# Editing a minibinder against a Fasciola Kunitz-domain protein

The starting design is a 74-residue helical minibinder that lays three helices against a BPTI/Kunitz inhibitor domain-containing protein from Fasciola. Nothing here is measured: every structure and outcome is a prediction.

Target, possibly one domain of the protein: MVFPSDTKITSSVWSFHFEGIHKVIRPQKCYAILDSGKGEQVITSYGFIPGDNLCKKFTYKGLGGNGNRFASVEECERVCLV

Starting design: SPNKEAMAKLTREARREFFRDVYRAMIRLARKAGFKISPAVRRVVRNELRKFIINEYGYTEEEFEEFYKELMAQ

Predicted starting complex, target first:
């Protein structure tokens, strides 16, 4: 890629980065609070903590909650640790 | 928009943190493409962030400008 002076920047930067941005950002769901939900089940789950930049184990109760919930630490890391 | 509704489930601080990380990712992509981060490149990245926030997440110009002002104050 040719890297131009300031007068040429707008087109090449503008076209280039839209195709790659979703491949490199952490999904928005990773920013939700860890939510155990409702119910009476004891389901080991994992969720991402942005301030700590790590996935943390928590108990999911089986109903409700949000998308910051993964079945394994590996899945949580694959999705949220970018 | 559906994405704005999903963002409404985040705290205000979490939404700002998400968009801040998107901004940082755009800067990283520009550097990876070989651009020096000049005032002109920053203006291009700002406009792309604006389009991302408005077009994909359905925020208004005013909401973007408020967020961007806070981002730059950090």
């Amino acid at each position: 890629m040719v890297f131009p002076s300031d007068t040429k920047i707008t087109s090449s930067v503008w076209s280039f980065h839209f195709e790659g941005i979703h491949k490199v950002i952490r999904p928005q769901k990773c920013y939700a609070i860890l939510d155990s939900g409702k119910g009476e089940q004891v389901i080991t789950s994992y969720g991402f903590i942005p301030g700590d930049n790590l996935c943390k184990k928590f108990t999911y109760k089986g109903l409700g909650g949000n998308g910051n919930r993964f079945a394994s630490v590996e899945e949580c890391e694959r999705v949220c640790l970018v | 928009s559906p994405n704005k509704e999903a963002m409404a489930k985040l705290t205000r601080e979490a939404r700002r943190e998400f968009f801040r990380d998107v901004y940082r990712a755009m800067i990283r992509l520009a550097r990876k493409a070989g651009f020096k981060i000049s005032p002109a490149v920053r203006r291009v990245v700002r406009n792309e962030l604006r389009k991302f926030i408005i077009n994909e997440y359905g925020y208004t110009e005013e909401e973007f400008e408020e967020f961007y002002k806070e981002l730059m104050a950090q």

Target residues are always labelled as such; all others belong to the binder. M7 in helix 1 rests on target Q28. Loop residue L10 and helix 2 residues A14, E17 and F18 gather around target Y31, while D21 hydrogen-bonds to that tyrosine and forms a salt bridge with target R26. Helix 3 runs past target I9, W14, F18 and H22.

Each candidate is made from the incumbent, the best design so far, and its edits carry forward only if it improves on that design.

## Candidate 1: G34->V, E48->V

G34 grazes target F3, and E48 lies against target W14 and F18. Relative to the incumbent, these edits make a poorer predicted binder. V34 packs against target F3, but V48 holds no lasting contact and F35 loses target I9. Valine may be too short to reach the aromatic pair.

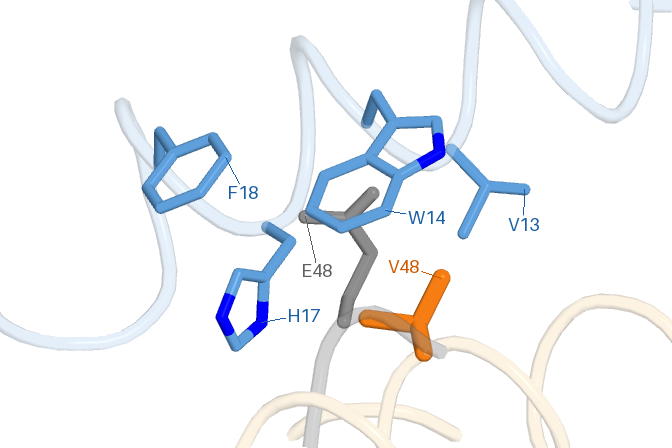
E48->V beside target W14, H17 and F18, with the old side chain gray, the new one orange and target residues blue. In every panel, a dashed line is a polar contact in that particular model; the text follows the consensus of the predictions, so the two can differ.

## Candidate 2: F18->G, V44->I

Binder F18 touches target I25, Q28 and Y31; V44 touches target I9 and T10. Set against the incumbent, the variant's predicted binding is far inferior. No reliable pose emerges. Glycine removes a broad packing surface and tends to destabilize helices, a plausible cause, although V44->I may contribute.

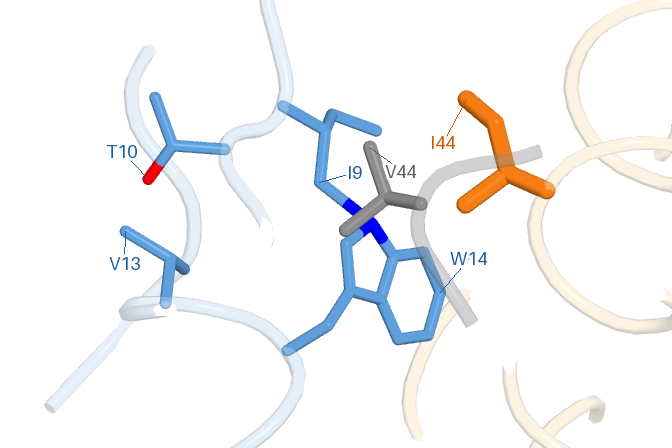
V44->I beside target I9, T10, V13 and W14.

## Candidate 3: F52->L

F52, in helix 3, rests on target H22 and I25. The computed effect on binding is about neutral. L52 only brushes target I21, and V44 loses target I9, so the ring seems dispensable in this background. The incumbent keeps F52.

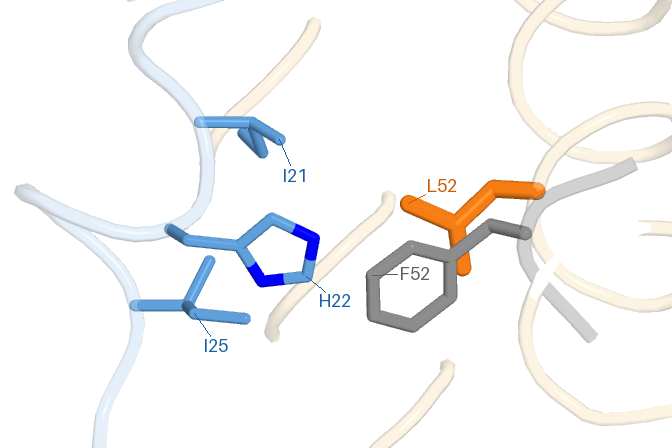
F52->L beside target I21, H22 and I25.

## Candidate 4: N3->I, A14->D, Y57->F

N3 and Y57 skim target Q28, while A14 sits against target Y31. With these edits, affinity is expected to be much lower. The binder cannot be placed with confidence. Burying a carboxylate against the tyrosine could be costly, but the three effects cannot be separated.

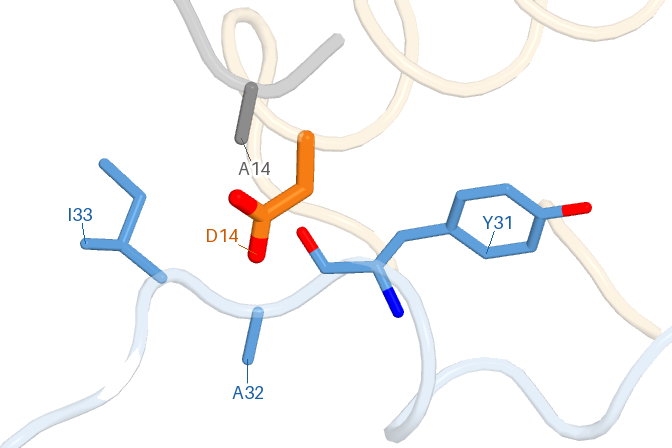
A14->D beside target Y31, A32 and I33.

## Candidate 5: F18->D, S38->Y

Binder F18 spans target I25, Q28 and Y31; loop residue S38 has no regular partner. This is likely a much poorer binder than the incumbent. Its pose is uncertain. Aspartate, like glycine earlier, removes the ring, suggesting that this site needs nonpolar bulk.

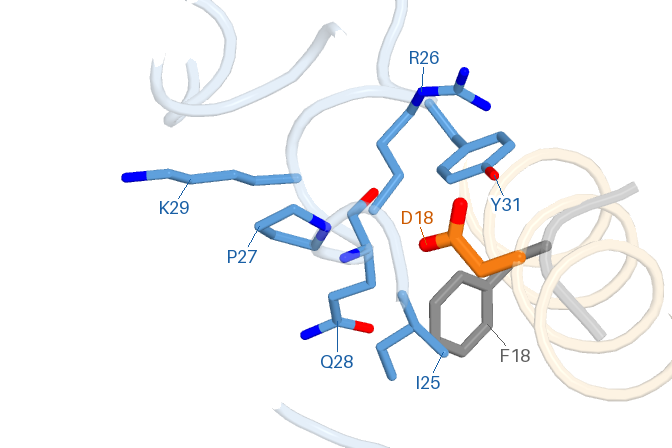
F18->D, overlaid on the incumbent's pose, beside target I25, R26, Q28 and Y31.

## Candidate 6: R28->I, E48->D

R28, in helix 2, grazes target V24; E48 meets target W14 and F18. The edits are predicted to leave the binder far less able to bind. I28 makes no lasting contact and D48 keeps only target W14, though N3 gains a hydrogen bond to target Q28. Shorter reach at position 48 may again matter.

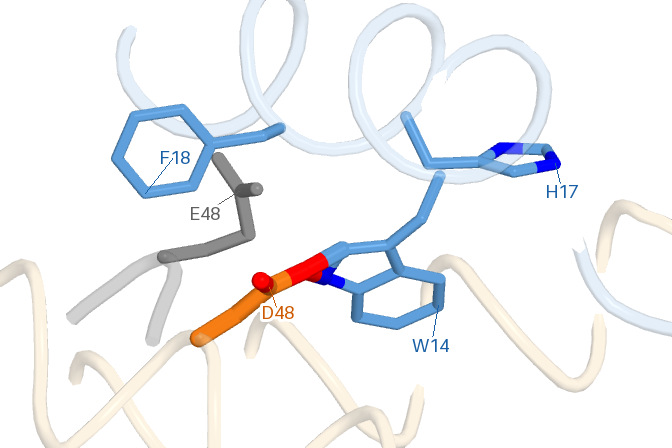
E48->D beside target W14, H17 and F18.

## Candidate 7: E17->L

E17, in helix 2, lies against target Y31 and P50. Relative to the incumbent, the edit makes a better predicted binder, and it carries forward. L17 keeps both partners, while D21 loses its packing with target Y31 and V44 with target I9. Leucine probably suits the tyrosine and proline rings because it covers them without the cost of stripping water from a charge.

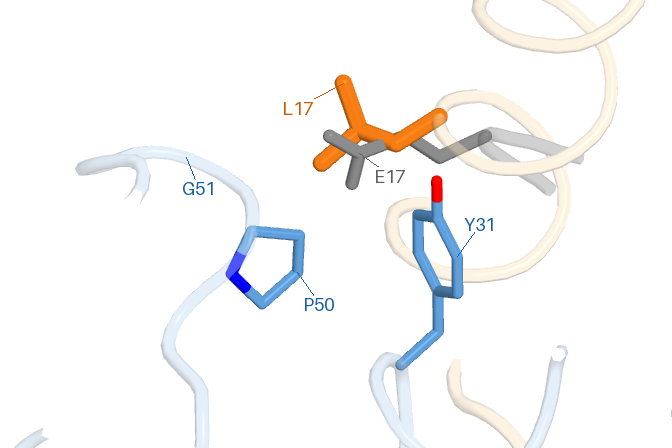
E17->L beside target Y31, P50 and G51.

## Candidate 8: A33->L, E48->H

A33, at the end of helix 2, touches target H17; E48 now touches target F18. Against the incumbent, modelled binding is superior, and both edits are kept. L33 stays on target H17, and H48 spreads across target W14, S15 and F18. N3 gains a backbone hydrogen bond to target Q28, while E56 and Y57 lose hydrogen bonds. The histidine ring may fit its aromatic neighbours well, though leucine could share the credit.

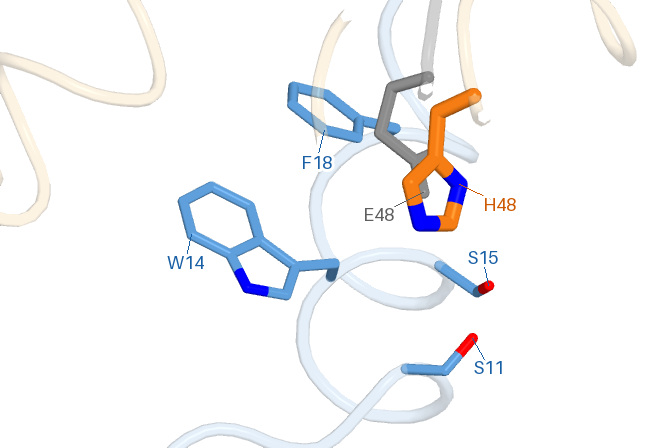
E48->H beside target S11, W14, S15 and F18.

## Candidate 9: K36->L

Loop residue K36 has no persistent target contact. The computed effect on binding is unfavorable. L36 finds no partner either; elsewhere, D21 regains packing with target Y31 and N3 loses its bond to target Q28. Local contacts do not explain the result.

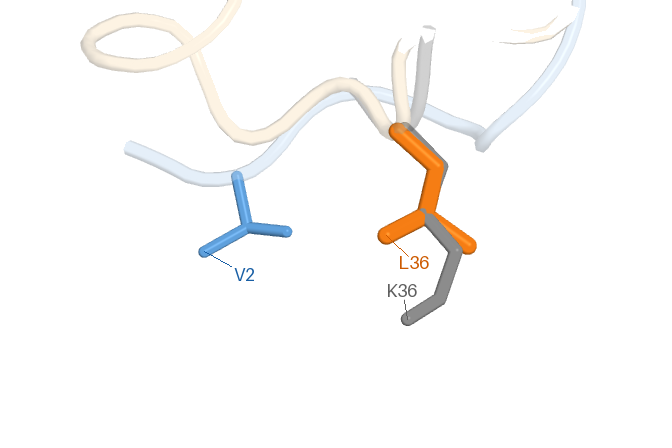
K36->L with target V2.

## Candidate 10: R20->L

R20, in helix 2, just reaches target P50. With leucine there, affinity is expected to be lower. L20 has no stable contact, and target Q28 loses both the N3 hydrogen bond and the Y57 packing. The cause is unclear, but the added hydrophobic surface finds nothing to cover.

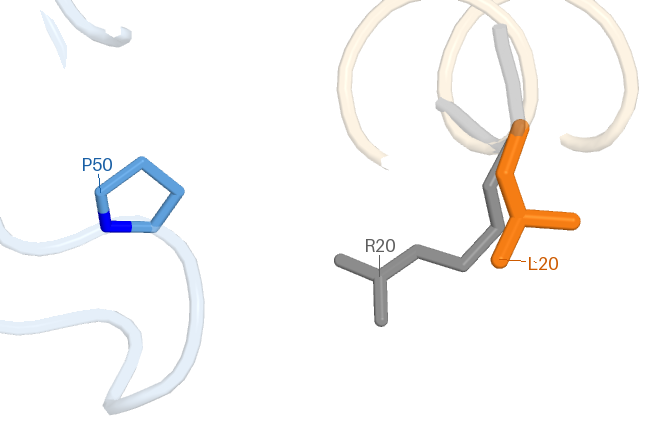
R20->L with target P50.

## Candidate 11: A14->L, L33->A, H48->E

A14 meets target Y31, L33 meets target H17, and H48 covers target W14, S15 and F18. The result is likely a much poorer binder. L14 shifts to target I33, A33 disengages, and E48 retains only target F18. Undoing candidate 8 probably hurts, and leucine may be too large at position 14.

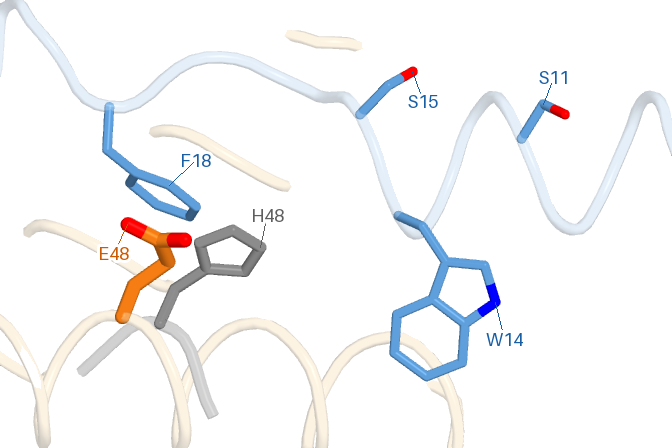
H48->E beside target S11, W14, S15 and F18.

## Candidate 12: A6->I, A40->Q, V45->E

A6, in helix 1, rests on target Q28; in helix 3, A40 and V45 graze target D6 and F18 respectively. The variant is predicted to be less able to bind. I6 keeps its partner, Q40 has none, and E45 meets target W14. Packing by M26, L29 and F35 rearranges, perhaps because a charge enters a nonpolar region.

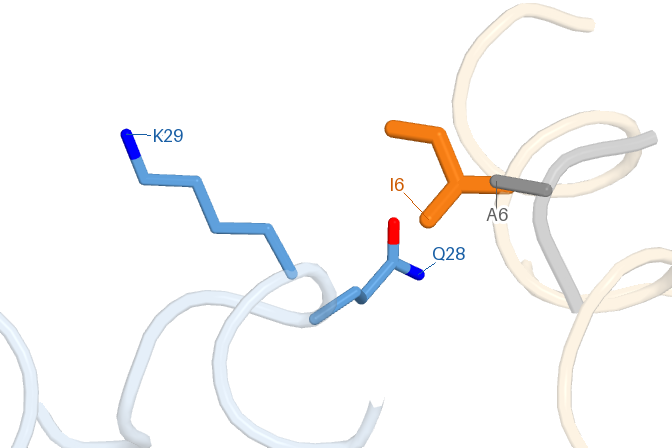
A6->I beside target Q28 and K29.

## Candidate 13: L17->I, D21->L, A25->F

Along helix 2, L17 covers target Y31 and P50, D21 bonds to target R26 and Y31, and A25 touches target I21. Together the edits make a far poorer predicted binder. No dependable pose results. Leucine cannot replace the polar bonds of D21, and phenylalanine may crowd position 25, but neither effect is isolated.

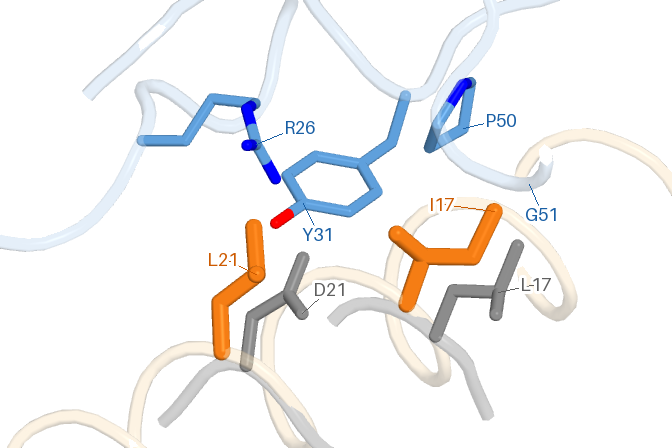
L17->I and D21->L, overlaid on the incumbent's pose, beside target R26, Y31 and P50.

## Candidate 14: N3->E, F52->L

N3 packs against target Q28 and makes a backbone hydrogen bond to it; F52 now covers target I21 and I25. Against the incumbent, modelled binding is far inferior. E3 merely skims target Q28, and L52 target H22. Since F52->L was neutral earlier, the loss may reflect E3, the pairing or the changed background.

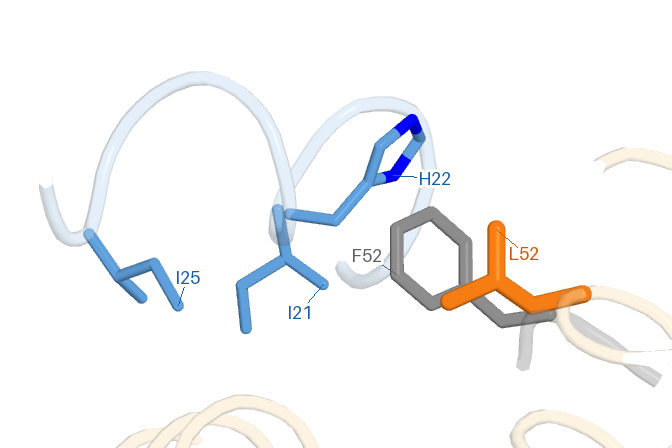
F52->L beside target I21, H22 and I25.

## Candidate 15: M26->R, A30->E, F52->M

In helix 2, M26 contacts target F18 and I21, and A30 contacts target W14; F52 lies on target I21 and I25. The computed effect is strongly unfavorable. The complex has no trustworthy pose. Two new charges facing a hydrophobic surface are a plausible cause, and losing the ring may add to it.

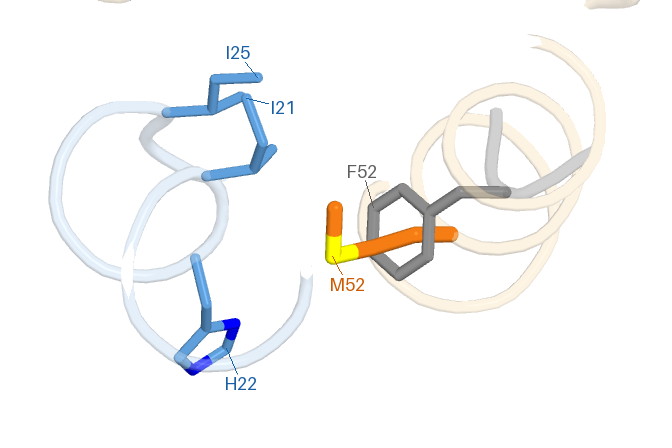
F52->M beside target I21, H22 and I25.

## Candidate 16: A25->I, A40->I

A25 sits against target I21, and A40 brushes target D6. With both isoleucines, expected affinity is much lower. Yet I25 reaches target I21, V24 and I25, and I40 reaches target V2 and F3. Meanwhile F35 loses target I9 and N3 loses its bond to target Q28. The extra bulk may disturb how the binder seats.

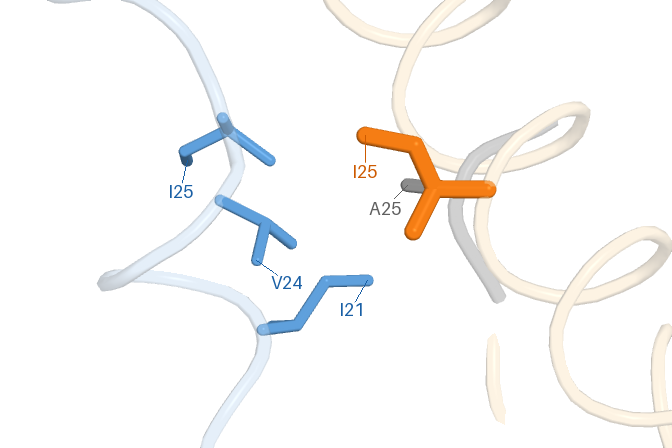
A25->I beside target I21, V24 and I25.

## Candidate 17: N3->E, I53->L, Y59->F

N3 packs against and bonds to target Q28; I53 in helix 3 and Y59 in the following loop have no regular target partners. This is likely a better binder, and all three edits carry forward. E3 keeps the backbone bond without the packing, while L53 and F59 stay off the interface. Contacts do not explain the gain, which might arise within the binder's own fold.

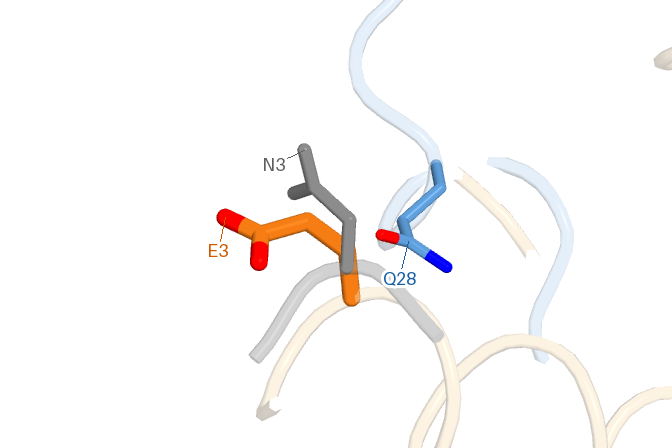
N3->E beside target Q28.

## Candidate 18: M7->Y, H48->N

M7 rests on target Q28; H48 covers target W14 and F18 and now hydrogen-bonds to target S15. The variant is predicted to be far less able to bind. Y7 gains a backbone bond to target Q28 as E3 loses its own, and F52 leaves target I25. N48 keeps target S15 and F18 but loses target W14, suggesting that the hydrogen bond cannot substitute for the ring.

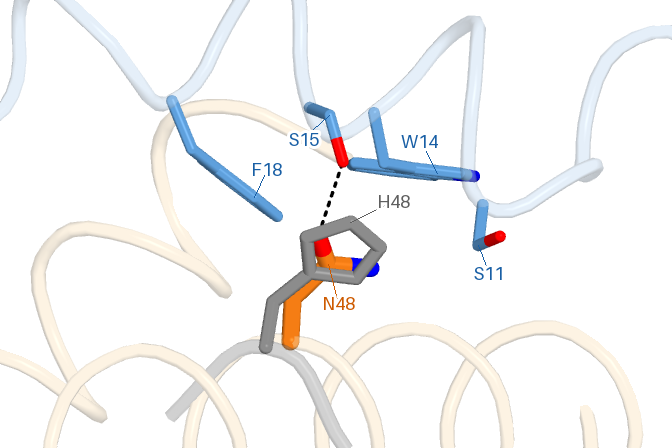
H48->N beside target S11, W14, S15 and F18.

## Candidate 19: L10->W, F18->I, F52->W

L10 touches target Y31 and A32; binder F18 touches target I25, Q28 and Y31; F52 touches target I21, H22 and I25. Relative to the incumbent, the edits make a far poorer predicted binder. W10 keeps both partners, but I18 holds only target Y31, and W52 and V22 also lose target I25. Uncovering that isoleucine may explain part of the decline.

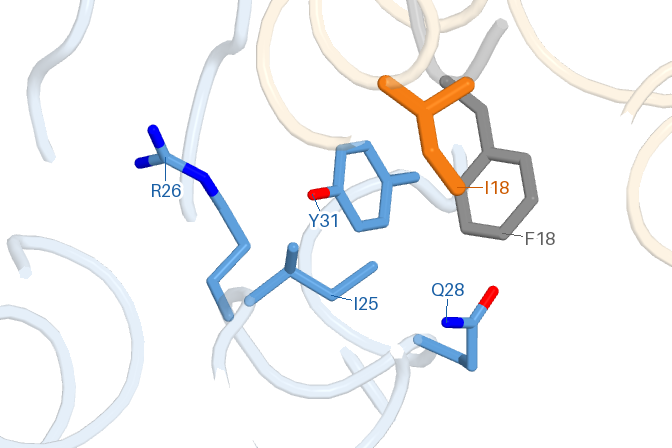
F18->I beside target I25, R26, Q28 and Y31.

## The final design

The best design is candidate 17, which carries N3->E, E17->L, A33->L, E48->H, I53->L and Y59->F. It is predicted to bind far better than the start, with a confidently modelled interface.

Final sequence: SPEKEAMAKLTREARRLFFRDVYRAMIRLARKLGFKISPAVRRVVRNHLRKFLINEYGFTEEEFEEFYKELMAQ

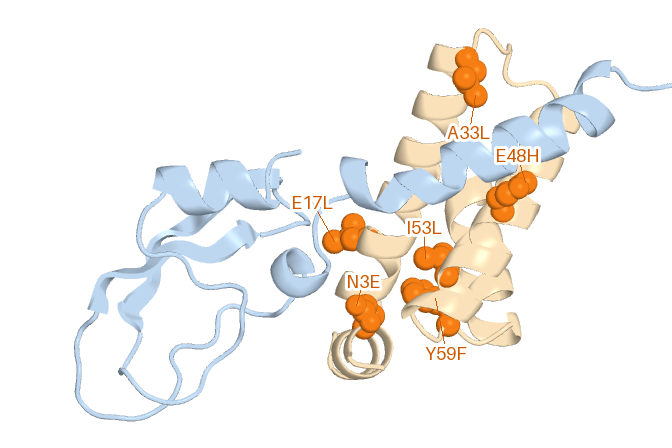
The final complex, with the target pale blue, the binder pale orange and side chains that differ from the start as orange spheres.

## What this target wants from a binder

Around target Y31, the predictions favor nonpolar cover from L10, a small A14, L17 and an aromatic F18. Leucine at 17 is the only improvement traced to a single edit. Beside them, D21 supplies polar bonds to target R26 and Y31, while E3, M7 and Y57 meet target Q28.

Along the target's helical stretch from W14 to I25, the favored surface is largely hydrophobic: V22, M26, L29, L33, F35, V44 and F52, with alanines at 25 and 30. Histidine appears best among the residues tried at 48, combining ring packing on target W14 and F18 with a hydrogen bond to target S15.

The predictions argue against charges at 14, 18, 26 and 30, extra bulk at 14 and 25, and loss of the F18 ring or D21 carboxylate, although these lessons come from combined edits. Single edits also disfavor leucine at peripheral positions 20 and 36, where it finds no target surface to cover.